Client: The target is bacterial toluene monooxygenase: MMSEEVAGVYDRVGPVLQAGTVTNAIIAAIKDLNKDVMVVDRGAYVRVLVPQCCVVTRSAIEKHLGRPFRFPGELETVMSAFKGSLQLNQEDAAWRFAVRTRKSG

The starting minibinder is: MIKKISKKELKKLFRKYVKYAKKNPGITVEMIDDGYIVYIMFFSNGNILQTVSDEEYDELIASLRLTKDGKIIIELFYEEQ

Structure prediction before any mutation:
Amino acid sequence: MMSEEVAGVYDRVGPVLQAGTVTNAIIAAIKDLNKDVMVVDRGAYVRVLVPQCCVVTRSAIEKHLGRPFRFPGELETVMSAFKGSLQLNQEDAAWRFAVRTRKSG
Amino acid sequence: MIKKISKKELKKLFRKYVKYAKKNPGITVEMIDDGYIVYIMFFSNGNILQTVSDEEYDELIASLRLTKDGKIIIELFYEEQ
């Protein structure tokens, strides 16, 4: 068995963001930094999904927003959920897909 | 099928793990509990965000956000499944 397993569509990761001007800038920044970005608009919120790893930076958001962006605080405010393992610091955020191994089994 | 979660169960998981997130601000606490994967994180803005996935399928089920002001906001994400 030499084919890659589970590298399919269900491995997409990323944030669920409240609709608004800040979210529009975040989405644009994500599109700048990631390939194959899927955006699902549900009206009040938007799901953003990227295969394997979704990254966004303060500078990329600020480029689209046209003003200083308080990172990570403003991101934390508009993000109502996320898929994947999230890492946050003062400069960037990354949501990563991880194949879970269950230690109890 | 994807394991569903009630609002009561979601709050139970939150109460069980929120203290670990409060002890470790800015760090994602990850736990597997009763067939759920629980992510919980205490954010710098004072909010605590819990995200719960189905362990078997690793699919997003629900989130619970406790705001700085004490409000609980719950979202369920399994409509298409």

Consultant: Every structure and outcome here is a computed prediction, not a laboratory measurement.

Client: True or false: swapping Ile37Glu in the binder costs it some binding.

Consultant: True, predicted binding falls sharply. Ile37, on the binder's second strand, only grazes target Arg100. Glutamate might seem a natural partner for arginine, but the variant has no reliable placement on the target. Losing so light a contact hardly explains that.

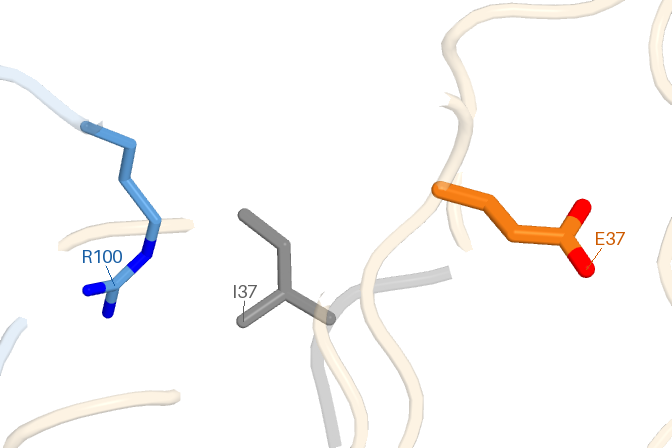
Ile37Glu is overlaid on the earlier pose near target Arg100, with the old side chain gray, the new one orange and the target blue. Dashes in these pictures mark polar contacts in a single prediction; a bond that most other predictions lack is treated as absent in the text.

Client: Does Asn45Gln with Leu49Ile reduce binding?

Consultant: Yes, a large reduction is predicted. The backbone of binder loop residue Asn45 hydrogen-bonds to target Glu76, while Leu49, on the third strand, rests against target Ser80, Ala81 and Phe82. Both swaps preserve chemistry but alter shape, and the pose becomes uncertain. Either could be responsible.

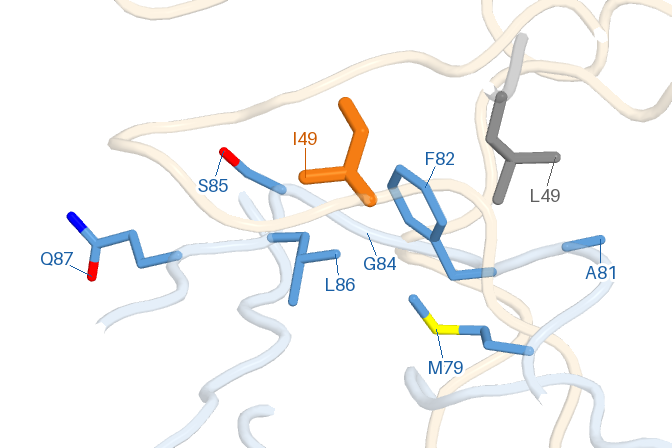
Leu49Ile is overlaid on the earlier pose near target Met79, Ala81 and Phe82.

Client: Is Phe43Ile an upgrade?

Consultant: No, a steep predicted downgrade. Phe43, on the binder's second strand, nestles against target Glu76, Met79 and Leu88. With isoleucine, no convincing complex forms, suggesting that this patch needs the ring's reach or shape as well as its hydrophobicity.

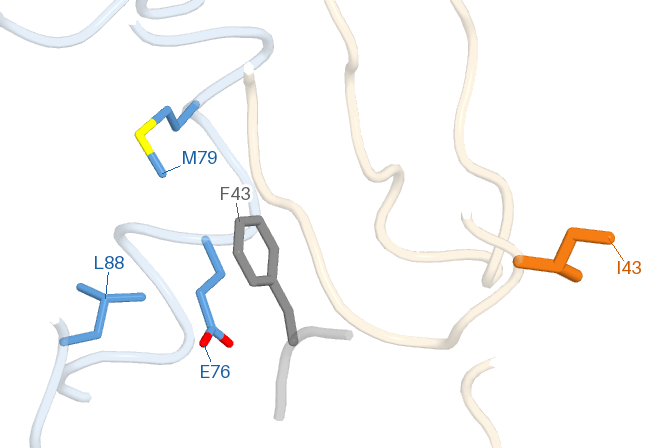
Phe43Ile is overlaid on the earlier pose beside target Glu76, Met79 and Leu88.

Client: True or false: Ile37Glu with Glu75Ile loses binding.

Consultant: True, much of the predicted binding goes, along with any clear pose. Glu75, on the binder's fifth strand, has no lasting target contact at this stage. Ile37Glu does similar damage alone, so this trial says little about Glu75Ile.

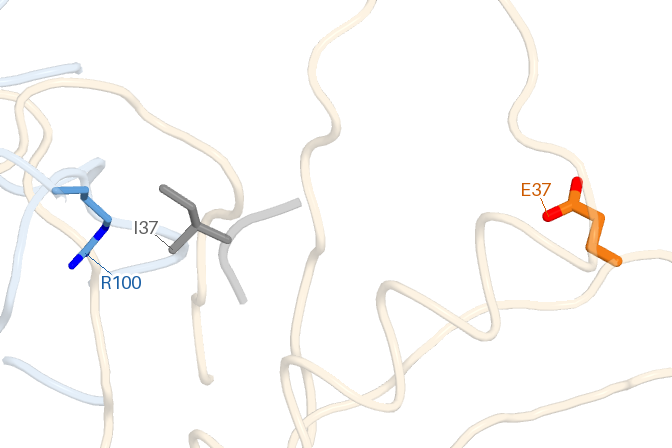
Ile37Glu is overlaid on the earlier pose beside target Arg100.

Client: Does Ile37Asn with Glu59Asp reduce binding?

Consultant: Yes, modelled binding drops heavily, and the binder's placement is unresolved. Glu59, on its fourth strand, has no steady target partner to lose. Every polar replacement of binder Ile37 has accompanied a loss, so it may support the fold, though this trial cannot separate the two swaps.

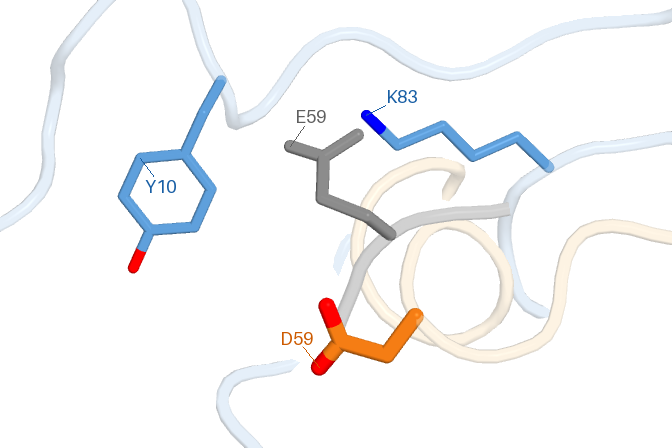
Glu59Asp is overlaid on the earlier pose near target Tyr10 and Lys83.

Client: Is Ile32Thr with Ser44Tyr an upgrade?

Consultant: No, a major predicted downgrade, without a dependable pose. Ile32, on the binder's first strand, just brushes target Arg102, while binder loop residue Ser44 hydrogen-bonds to target Glu76 through both backbone and side chain. Tyrosine might disrupt that arrangement, or threonine might unsettle the fold.

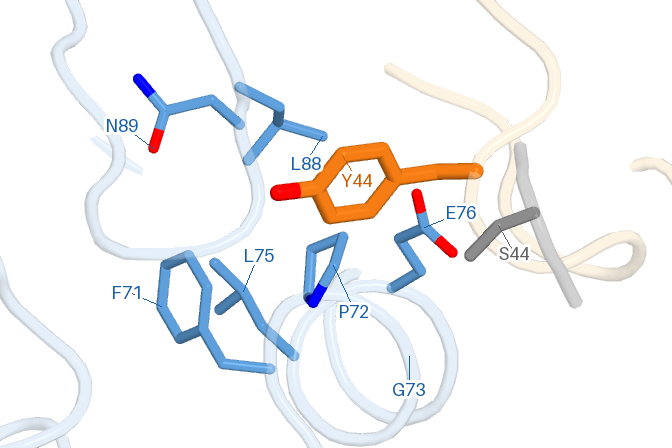
Ser44Tyr is overlaid on the earlier pose near target Pro72, Gly73 and Glu76.

Client: True or false: Phe43Arg costs binding.

Consultant: True, the expected loss is large, and the binder finds no settled position. Arginine brings a charge that could pair with target Glu76, but it probably suits the hydrophobic Met79 and Leu88 nearby less well than the ring does. The starting sequence remains the best design so far.

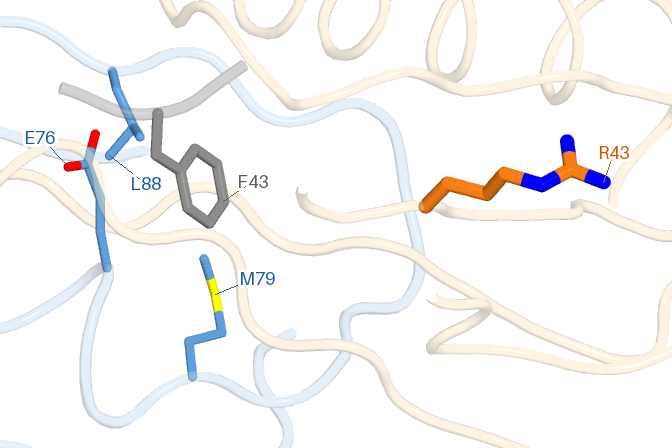
Phe43Arg is overlaid on the earlier pose beside target Glu76, Met79 and Leu88.

Client: Does Asp58Asn with Tyr78Asp reduce binding?

Consultant: No, it greatly increases predicted binding. Asp58, on the binder's fourth strand, only skims target Lys83 and Arg100. Asn58 lies against target Tyr10 and hydrogen-bonds to its backbone, while its own backbone bonds to target Lys83. An amide can donate a hydrogen bond where a carboxylate cannot, which may explain the fit.

Binder Thr28 also gains packing and a backbone-to-backbone bond with target Leu86, and binder Thr51 meets target Phe82. Binder loop position 78 has no steady target contact before or after, but could contribute indirectly. Both swaps carry forward into the best design so far.

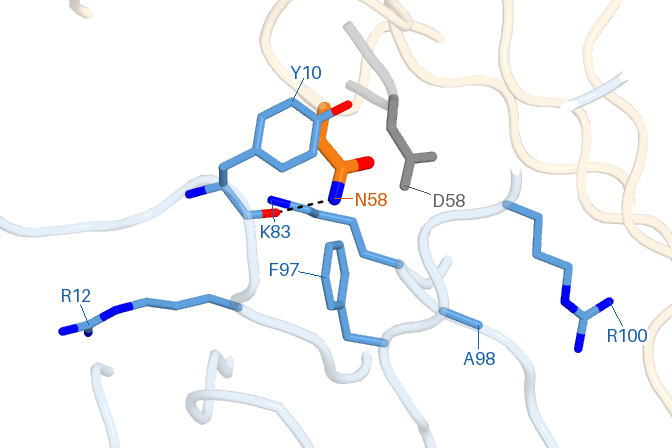
Asp58Asn is shown with target Tyr10, Lys83 and Arg100.

Client: Is Leu60Ala an upgrade on that design?

Consultant: No, a predicted downgrade. Leu60, on the binder's fourth strand, presses against target Ala81. Alanine gives that up, though its backbone bonds to target Arg47. Some packing appears elsewhere, but binder Thr28 loses its backbone-to-backbone bond with target Leu86. A methyl group is probably too small to fill leucine's place.

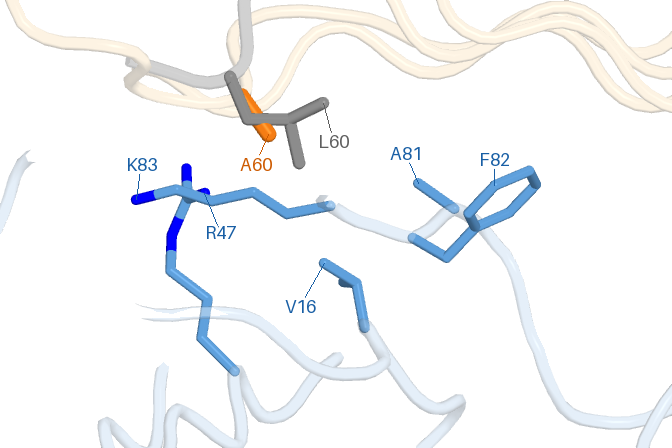
Leu60Ala is shown with target Val16, Arg47 and Ala81.

Client: True or false: Ser63Trp with Glu79Tyr sacrifices some binding.

Consultant: True, computed binding weakens. Ser63, on the binder's fourth strand, hydrogen-bonds to the backbone of target Ser80; tryptophan trades this for packing against target Ser80 and Ala81. Binder Phe43 and Thr51 also lose their packing with target Leu88 and Phe82, respectively, so the bulky ring may shift the interface. Binder loop position 79 makes no steady contact either way, but cannot be ruled out.

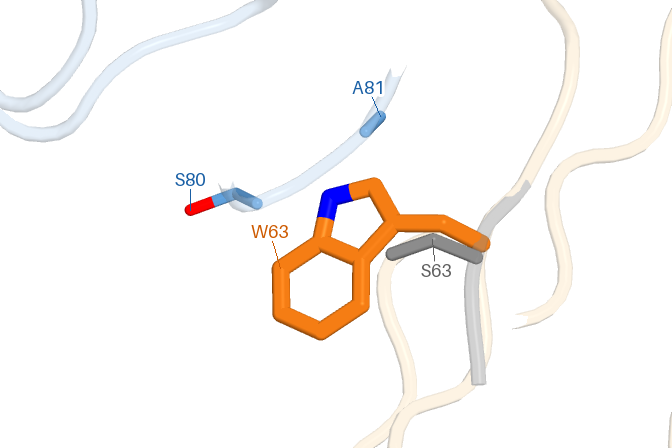
Ser63Trp is shown with target Ser80 and Ala81.

Client: Does Thr28Leu reduce binding?

Consultant: No, predicted binding rises substantially. Thr28, on the binder's first strand, touches target Phe82, Ser85 and Leu86 and hydrogen-bonds to Leu86's backbone. Leucine keeps only the packing with Phe82 and Ser85, while binder Ser63 gains contact with target Ala81. A better hydrophobic fit beside the aromatic ring may outweigh the lost bonds, though the contacts alone don't explain so large a gain. This swap joins the best design so far.

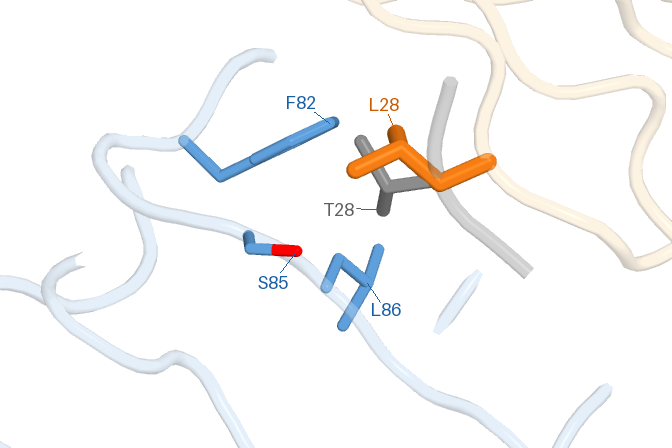
Thr28Leu is shown with target Phe82, Ser85 and Leu86.

Client: Is Ser44His an upgrade?

Consultant: No, more of a sidegrade in the predictions. Histidine preserves the binder loop's backbone and side-chain hydrogen bonds to target Glu76 and adds packing against target Pro72. The extra contact brings no clear benefit, so serine stays.

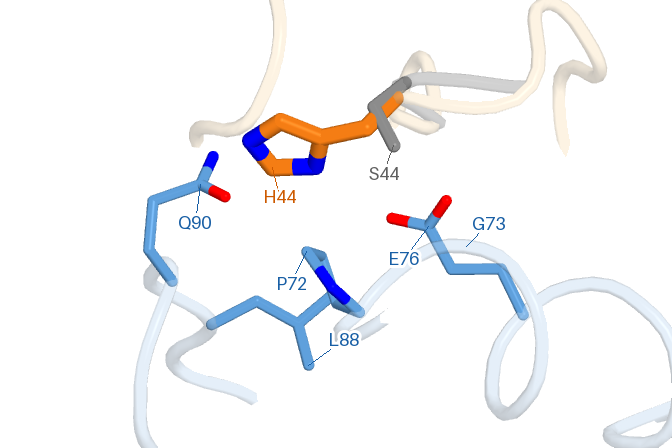
Ser44His is shown with target Pro72, Gly73 and Glu76.

Client: True or false: Phe43Leu with Leu49Lys costs binding.

Consultant: True, a severe loss is predicted, leaving no trustworthy pose. The binder gives up its ring against target Met79 and Leu88, and takes on a charge where its Leu49 meets target Ser80 and Phe82. Either swap could spoil hydrophobic packing.

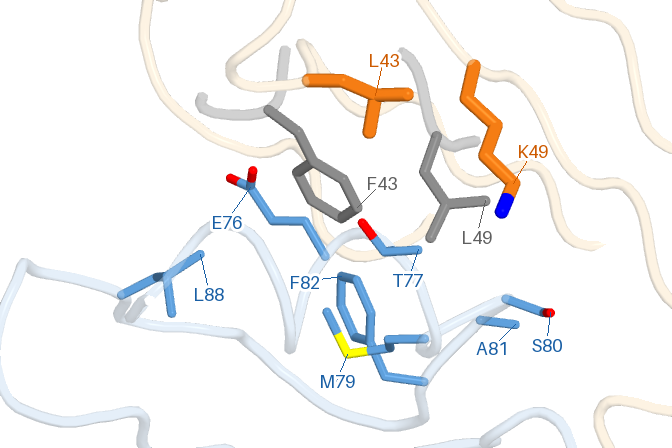
Phe43Leu and Leu49Lys are overlaid on the earlier pose near target Met79, Ser80, Phe82 and Leu88.

Client: Does Leu60Gln reduce binding?

Consultant: Yes, it lowers predicted binding. Binder Leu60 now sits against target Arg47 and Ala81. Glutamine instead contacts target Phe82 and Lys83, hydrogen-bonding to Phe82's backbone. As with alanine, a new hydrogen bond apparently fails to repay the packing lost at target Ala81.

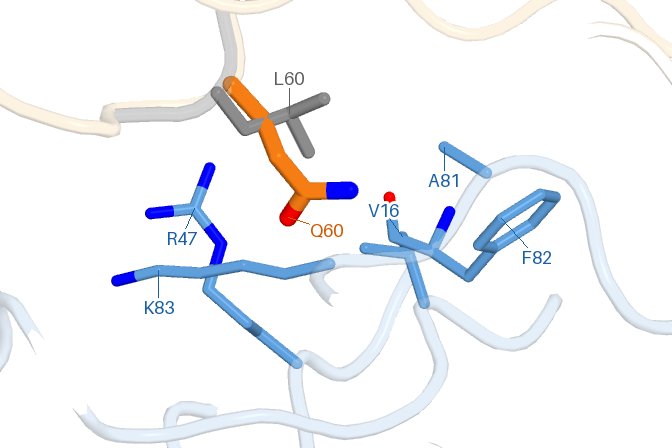
Leu60Gln is shown with target Arg47, Ala81, Phe82 and Lys83.

Client: Is Glu75Leu an upgrade?

Consultant: No, a sidegrade, with modelled binding about the same. In the best design so far, binder Glu75 leans on target Tyr45, whereas leucine only grazes target Ser80. That packing seems dispensable, but the swap is not kept.

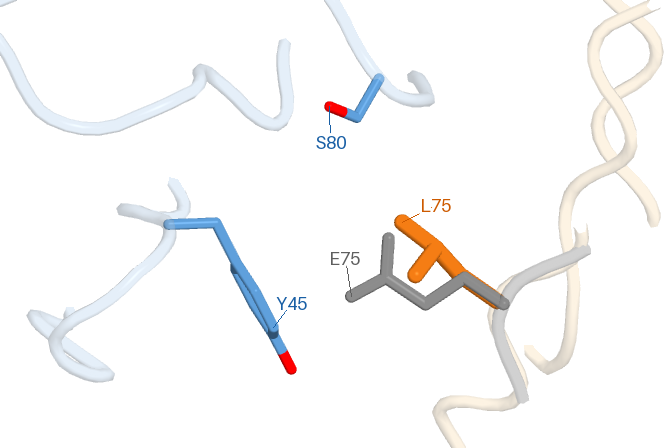
Glu75Leu is shown with target Tyr45 and Ser80.

Client: True or false: Ile32Asp costs binding.

Consultant: True, predicted binding is far weaker. Binder Ile32 now lightly touches target Arg100, and aspartate forms a salt bridge there. Elsewhere, however, binder Phe43 and Asn58 lose their packing with target Leu88 and Tyr10, and binder Glu59 loses its salt bridge to target Arg47. Aspartate generally suits strands poorly, so it may distort the binding face.

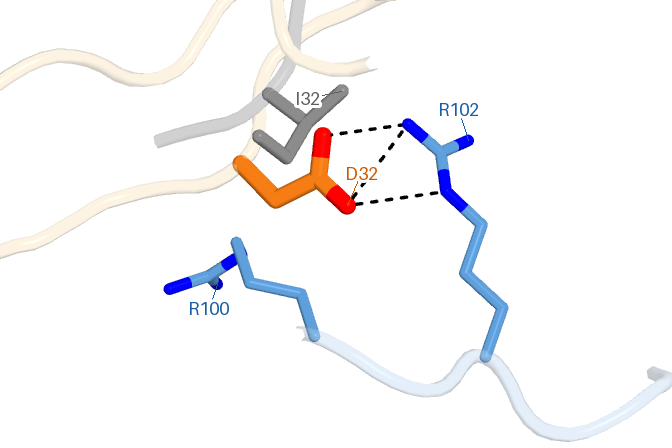
Ile32Asp is shown with target Arg100 and Arg102.

Client: Which design is best overall?

Consultant: The one carrying Thr28Leu, Asp58Asn and Tyr78Asp, with a confidently modelled interface and far better predicted binding than the start: MIKKISKKELKKLFRKYVKYAKKNPGILVEMIDDGYIVYIMFFSNGNILQTVSDEEYNELIASLRLTKDGKIIIELFDEEQ

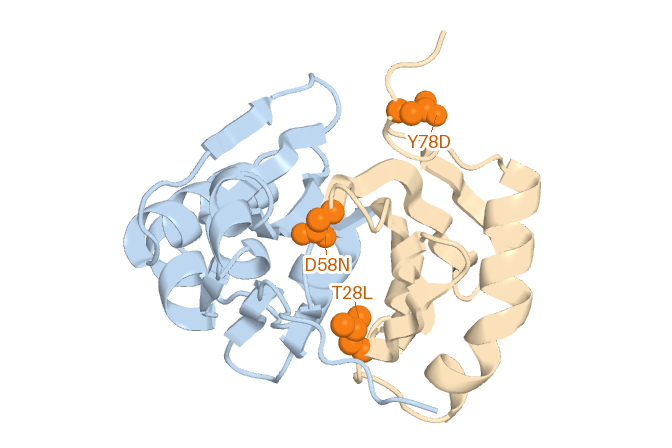
The final complex shows the target in pale blue and the binder in pale orange, with side chains changed from the start as orange spheres.

Client: What does this target want from a binder?

Consultant: The predictions favor a hydrophobic center. Binder Leu28, Tyr39, Leu49 and Thr51 gather around target Phe82; binder Met41 covers target Leu86 and Leu88; and binder Phe77 meets target Tyr45 and Ala81. Single swaps most clearly support leucine at binder positions 28 and 60, the latter against target Ala81, and phenylalanine at 43, against target Met79 and Leu88.

Around that center, they favor compact hydrogen-bonding residues: binder Asn58, seen only alongside Asp78, at the backbone of target Tyr10, and binder Ser63 at the backbone of target Ser80. Binder Asn45, with serine or histidine at 44, holds target Glu76. Binder Glu30 pairs with target Arg100, and binder Glu59 with target Arg47 and Lys83.

They disfavor polar replacements for binder Ile32 and Ile37, however inviting target Arg100 looks, and new hydrogen bonds or salt bridges that come at the expense of existing packing.